The starting design is an antibody Fv modelled against the KH type-2 domain of small ribosomal subunit protein uS3 from Saccharolobus solfataricus.

Target: IDEYLAKQYYNAEYAGVEVLKTPIGTRVIIYAGRPSMIIGRGGRNIKQLAQIFEKVFGLENPQITITNVE

Starting design: VH: QVQLVQSGAEVKKPGASVKVSCKASGYNTLTRLIHWVRQAPGQGLEWMGRILLKAGYTKYAPRLQDRVTMTRDTSTSTVYMELSSLRSEDTAVYYCARLSYSGKTYWGQGTTVTVSS VL: DVVMTQSPLSLPVTLGQPASISCKSSQSLVDDDGINYLNWFQQRPGQSPRRLIYWASKRQSGVPDRFSGSGSGTDFTLKISRVEAEDVGVYYCMQSFQVPRTFGQGTRLEIK

All structures and binding effects here come from computation, not measurement. Numbering is sequential along each chain. Binder residues are marked VH or VL, and unmarked residues are the target's.

In CDR-H1, VH Arg32 and VH Leu33 hydrogen-bond to the backbone of Asn68 and Val69, respectively. CDR-H2 covers Ala15, Gly16 and Tyr31, flanked by salt bridges from VH Arg50 to Glu13 and VH Lys54 to Glu18. CDR-H3 and VL meet Arg34 and Glu70. Each mutant is made from, and compared with, the best design so far, called the template.

## VH Y101D

Problem: Assume VH Y101D is introduced. Is binding predicted to drop?

Solution: No, it is predicted to stay about level, and the template stands. The tyrosine rests against Gly33, Arg34 and Glu70. Aspartate trades that packing for a salt bridge to Arg34 but brings negative charge near Glu70, so the effects may cancel.

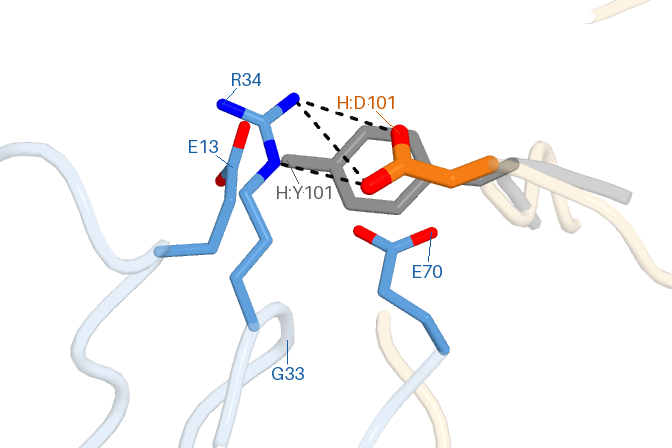
VH Y101D, old side chain gray and new orange, with target Glu13, Gly33, Arg34 and Glu70 in blue. Only one of the repeated predictions is pictured each time, with dashes for its possible hydrogen bonds; the discussion ignores those that don't recur across predictions.

## VH K54N

Problem: Would VH K54N hurt how this binder sticks?

Solution: Yes, it is predicted to hurt. Lysine lies against Glu18 and Tyr31 and pairs with the glutamate's charge. A short, neutral asparagine cannot form that salt bridge, though its placement is too uncertain to describe new contacts.

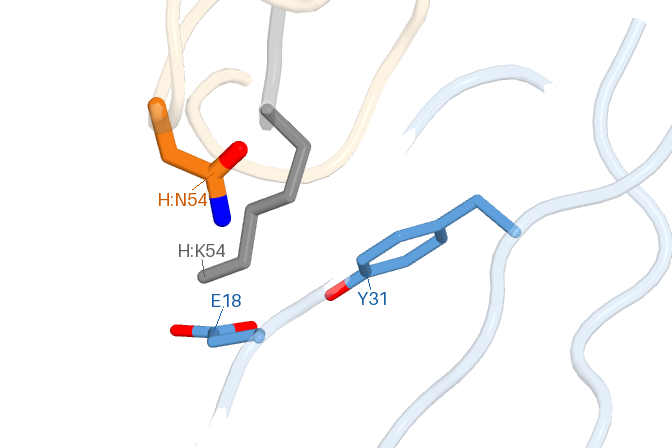
VH K54N with target Glu18 and Tyr31.

## VL V99S

Problem: Would the VL V99S mutant bind better or worse than the template?

Solution: Better, by prediction, and it becomes the template. This CDR-L3 valine only grazes Tyr10 and Glu13, and serine just brushes Tyr10. The contacts do not explain the gain.

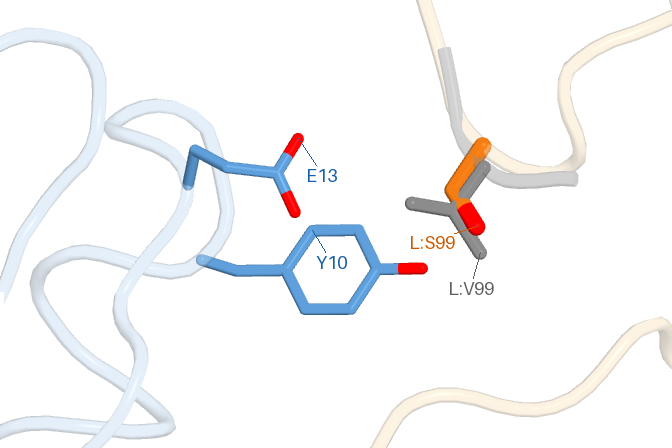
VL V99S with target Tyr10 and Glu13.

## VH R32N

Problem: If you tried VH R32N, what would you anticipate for binding?

Solution: A predicted decline. Arginine bonds to the Asn68 backbone and leans on Val69, whereas asparagine hardly reaches Glu70. The backbone bond of neighbouring VH Leu33 also slips from Val69 to Glu70, suggesting that arginine keeps the loop aligned.

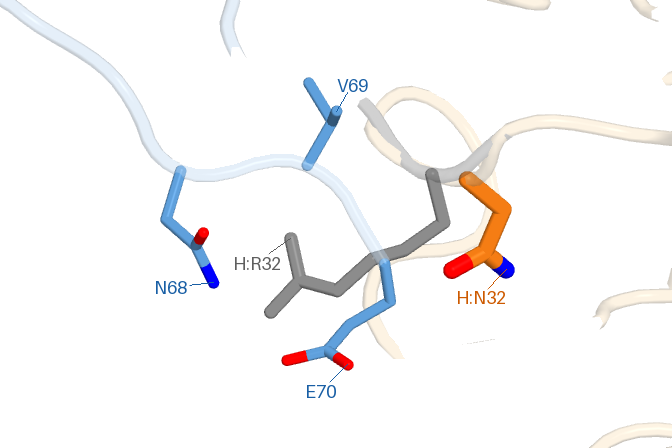
VH R32N with target Asn68, Val69 and Glu70.

## VH Y57L, VH K59Y and VL F97W

Problem: Is the mutant with VH Y57L, VH K59Y and VL F97W a stronger binder?

Solution: No, it is predicted to be weaker. VH Tyr57 spans Ala6, Tyr14 and Ala15, while leucine retains only Ala15. VH Tyr59 loses the lysine's hold on Tyr10, and VL Trp97 preserves a backbone bond to Arg34. The VH losses look the likelier causes, but no mutation is isolated.

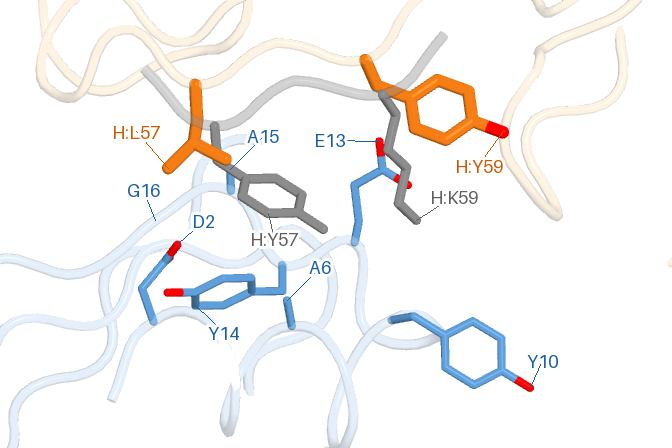
VH Y57L and K59Y with target residues including Ala6, Tyr10, Tyr14 and Ala15.

## VH R32H

Problem: VH R32H: good idea or bad idea for binding?

Solution: Bad idea; predicted binding drops sharply. Histidine settles against Glu70, giving up arginine's contacts with Asn68 and Val69. VH Leu33 again switches its backbone bond to Glu70, and VH Tyr101 loses its grip on Arg34, so the disturbance appears to spread beyond CDR-H1.

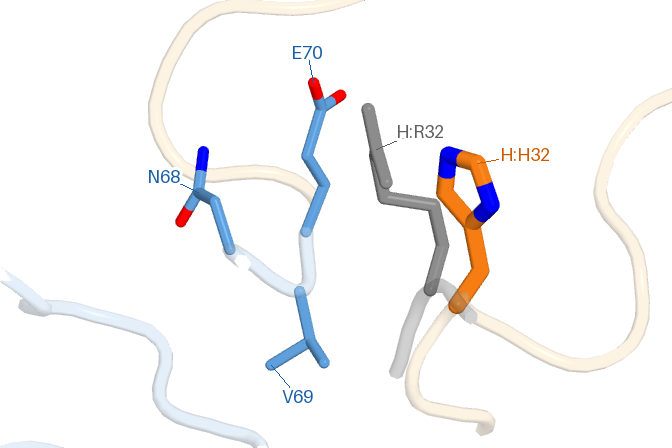
VH R32H with target Asn68, Val69 and Glu70.

## VH T31Y

Problem: Suppose VH T31Y is introduced. Is binding predicted to drop?

Solution: Yes, it is. Threonine sits against Thr67, while the larger ring meets the target's Tyr31 instead. VH Lys59 also loses its bond to the Tyr10 backbone, perhaps because the added bulk shifts the binder.

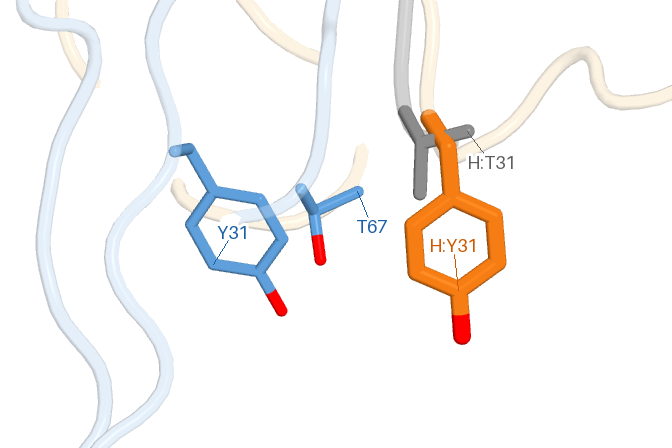
VH T31Y with target Tyr31 and Thr67.

## VH T31E, A55L and S100P

Problem: Would VH T31E, A55L and S100P together hurt binding?

Solution: No, they are predicted to help, and all three enter the template. VH Leu55 keeps alanine's contacts with Gly16 and Tyr31 and extends to Glu18. VH Glu31 still meets Thr67, and VH Pro100 still meets Glu70. Leucine may fill space and proline may stiffen CDR-H3, but the credit belongs to the set.

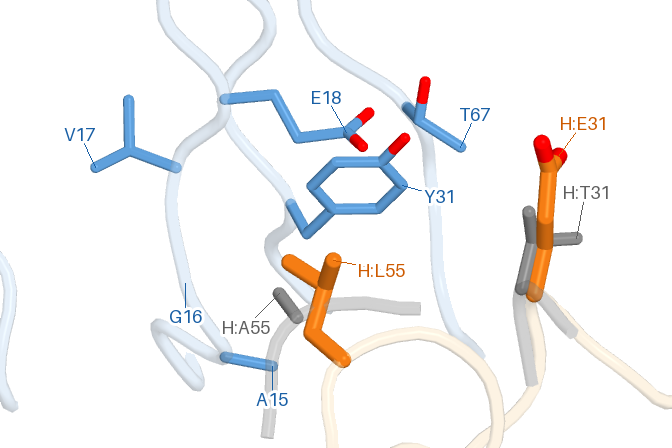
VH A55L and T31E with target residues including Gly16, Glu18, Tyr31 and Thr67.

## VH Y101D on the current template

Problem: Would VH Y101D now bind better or worse than the template?

Solution: Better, as modelled, and it is carried forward. Aspartate again forms a salt bridge with Arg34, despite the nearby charge of Glu70. This time the outgoing tyrosine bonds to Glu13 and lacks the backbone hydrogen bond to Glu70, so that bond is a gain. This may explain why the same mutation fares differently here.

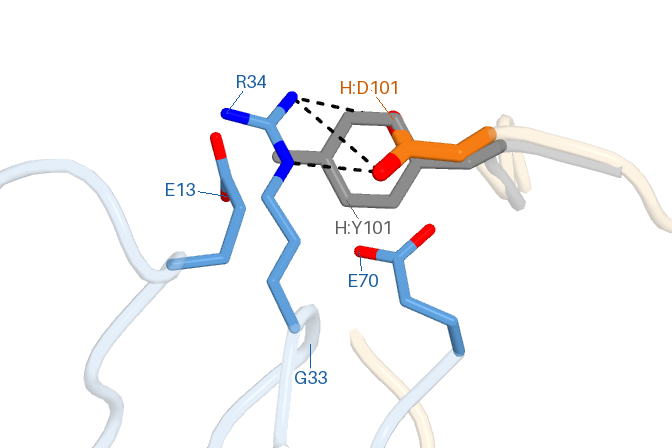
VH Y101D with target Glu13, Gly33, Arg34 and Glu70.

## VH E31L, VH Y57F and VL S96D

Problem: What would you anticipate from combining VH E31L, VH Y57F and VL S96D?

Solution: A decline in predicted binding. VH Leu31 broadens its contacts beyond Thr67, VH Phe57 exchanges Asp2 for the target's Tyr31, and VL Asp96 adds a salt bridge to Arg34. However, CDR-H1 loses its bonds to the Asn68 and Val69 backbone, which may outweigh the additions. No single mutation can be blamed.

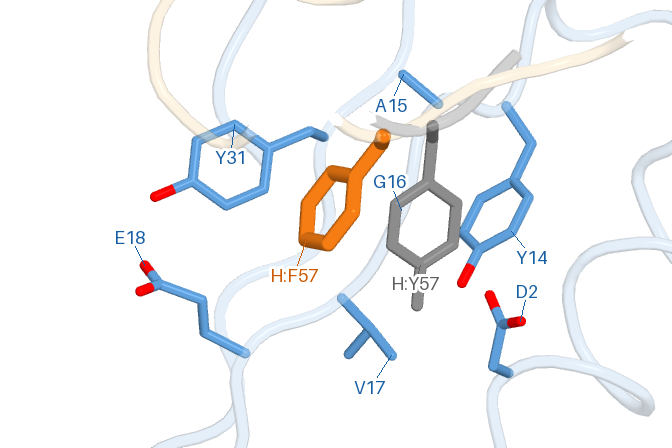
VH Y57F with target residues including Asp2, Ala15, Gly16 and Tyr31.

## VH R32N on the current template

Problem: Does VH R32N make this template a stronger binder?

Solution: No, it is predicted to be far weaker. Asparagine forfeits the Asn68 bond and only skims Glu70. The VH Leu33 backbone bond moves to Glu70 as before, and the salt bridge from VH Arg50 to Glu13 also breaks, possibly deepening the loss.

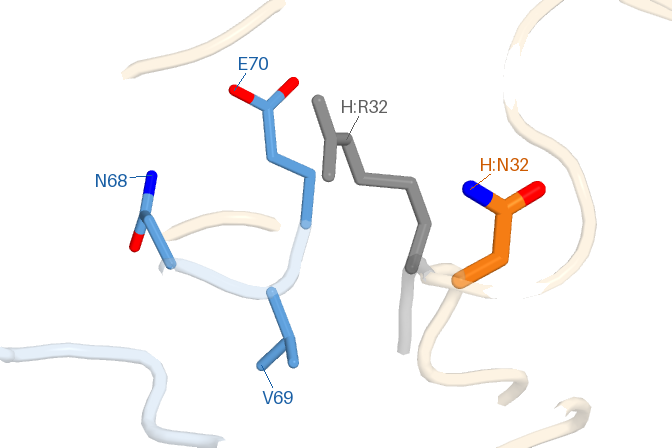
VH R32N with target Asn68, Val69 and Glu70.

## VH K54H

Problem: Is VH K54H a good or bad idea for binding?

Solution: Bad idea; computed binding drops. Lysine here contacts and hydrogen-bonds to Tyr31, while histidine does so with both Tyr31 and Glu18, so contacts alone do not explain it. Since asparagine also falls short, lysine's flexibility or positive charge near Glu18 may matter.

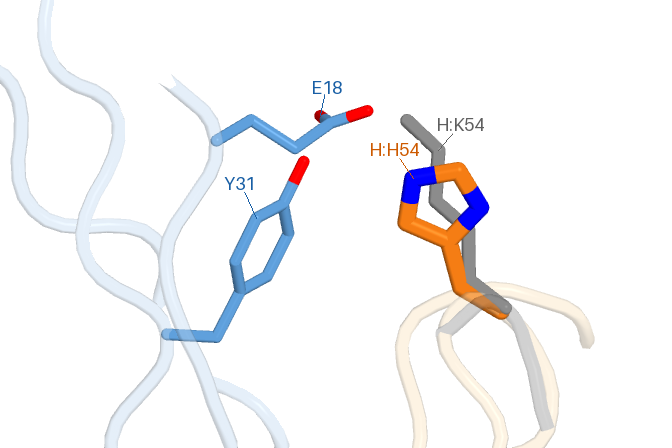
VH K54H with target Glu18 and Tyr31.

## VH R50I

Problem: Assume VH R50I is introduced. Is binding predicted to drop?

Solution: Yes, a drop is predicted. Arginine pairs with Glu13 and hydrogen-bonds to the Tyr14 backbone. Isoleucine, short and nonpolar, can do neither and finds no lasting contact with the target.

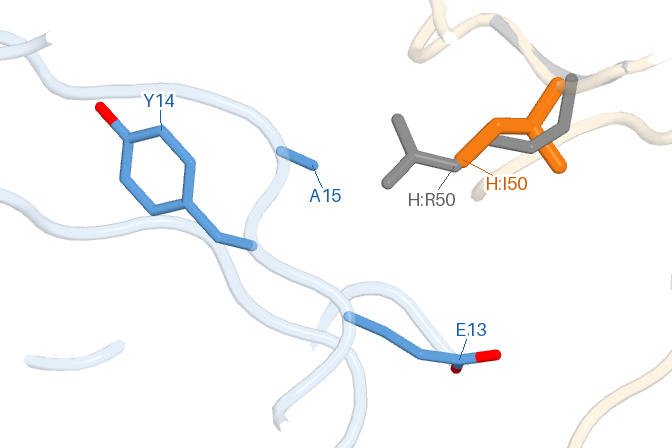
VH R50I with target Glu13, Tyr14 and Ala15.

## VH R50Y

Problem: Would VH R50Y hurt how this binder sticks?

Solution: No, it is expected to help slightly, and it joins the template. Tyrosine gives up the salt bridge but lies against Glu13 and keeps the Tyr14 backbone bond, while VH Lys59 regains Tyr10. Set beside isoleucine, this suggests that reach and a hydrogen-bond donor matter more here than charge.

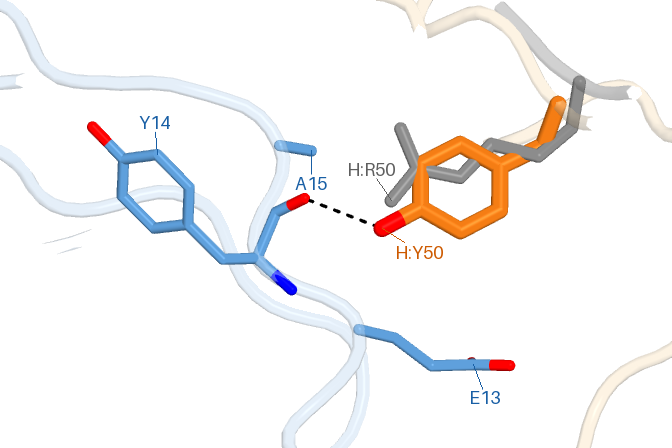
VH R50Y with target Glu13, Tyr14 and Ala15.

## VH R32Y

Problem: Would the VH R32Y mutant bind better or worse than the template?

Solution: Worse, by prediction. Tyrosine loses arginine's bond to Asn68 and makes only glancing contact with Glu70, and the VH Leu33 backbone bond again leaves Val69. Size alone apparently cannot replace arginine's flexible reach and hydrogen-bonding tip.

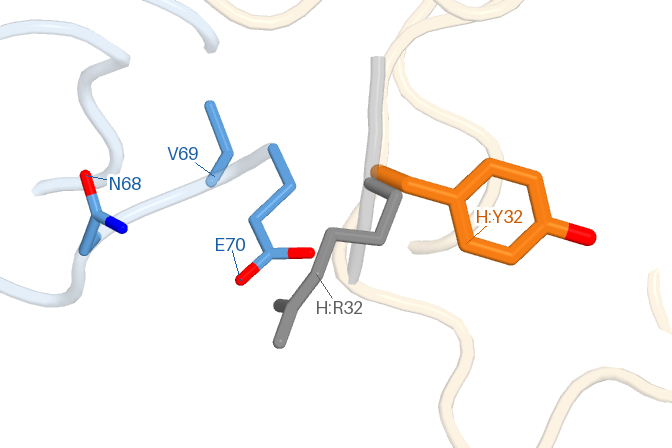
VH R32Y with target Asn68, Val69 and Glu70.

## VH Y50I, K59M and D101Q

Problem: If you tried VH Y50I, K59M and D101Q together, what would you anticipate?

Solution: A large predicted decline. VH Ile50 loses Glu13 and Tyr14. VH Met59 still touches Tyr10 but cannot bond to its backbone. VH Gln101 bonds to Glu13 and rests on Arg34 without a salt bridge. CDR-H1 also loses its Asn68 and Val69 bonds. Each mutation removes a polar interaction, though their shares of the decline are unknown.

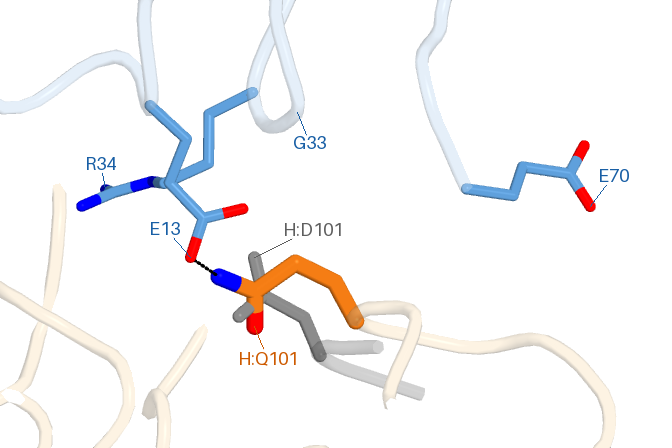
VH D101Q with target Glu13, Gly33, Arg34 and Glu70.

## VL S96Y

Problem: Is the VL S96Y mutant a stronger binder?

Solution: No, it is modelled as weaker. Serine and tyrosine both bond to Arg34 through their backbone, so the ring adds no contact. VL Arg101 loses its salt bridge to Glu70 and VH Arg32 shifts its bond from Asn68 to Glu70, perhaps through crowding.

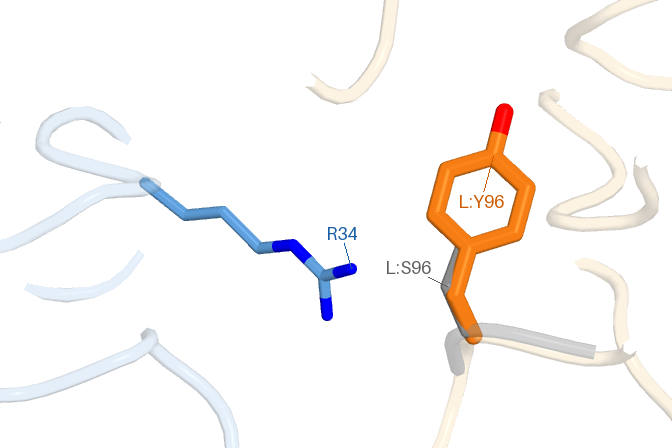
VL S96Y with target Arg34.

## The best design and what the target wants

The best design carries VH T31E, R50Y, A55L, S100P and Y101D with VL V99S. It is predicted to bind far better than the start, with a confidently modelled interface.

Final design: VH: QVQLVQSGAEVKKPGASVKVSCKASGYNTLERLIHWVRQAPGQGLEWMGYILLKLGYTKYAPRLQDRVTMTRDTSTSTVYMELSSLRSEDTAVYYCARLPDSGKTYWGQGTTVTVSS VL: DVVMTQSPLSLPVTLGQPASISCKSSQSLVDDDGINYLNWFQQRPGQSPRRLIYWASKRQSGVPDRFSGSGSGTDFTLKISRVEAEDVGVYYCMQSFQSPRTFGQGTRLEIK

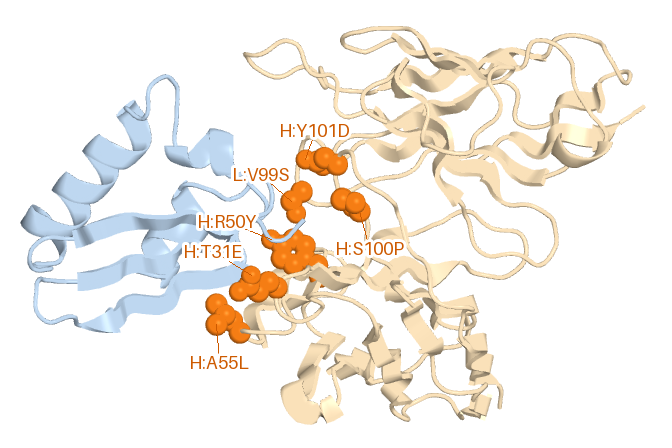
The final complex, with the target pale blue, the binder pale orange and side chains that differ from the start as orange spheres.

The predictions favor hydrogen bonds to the target's backbone. The clearest case is VH Arg32 reaching Asn68, beside VH Leu33 pairing with Val69. VH position 50 suits a long donor, tyrosine or arginine, that reaches Tyr14. VH Lys59 plays a similar part at Tyr10, although it is never changed alone.

Over Ala15, Gly16 and Tyr31, the favored design spreads the nonpolar surfaces of VH Leu52, VH Leu55 and VH Tyr57, with lysine preferred at VH position 54. It matches charges through VH Asp101 with Arg34, a gain only in the later template, and VL Arg101 with Glu13 and Glu70. Small serines suit VL positions 96 and 99.

The predictions argue against replacing VH Arg32 or VH Lys54, placing isoleucine at VH position 50, or adding a bulky tyrosine at VH position 31 or VL position 96. Every mutant that moves the VH Leu33 backbone bond from Val69 to Glu70 is predicted to bind worse, whatever contacts it gains.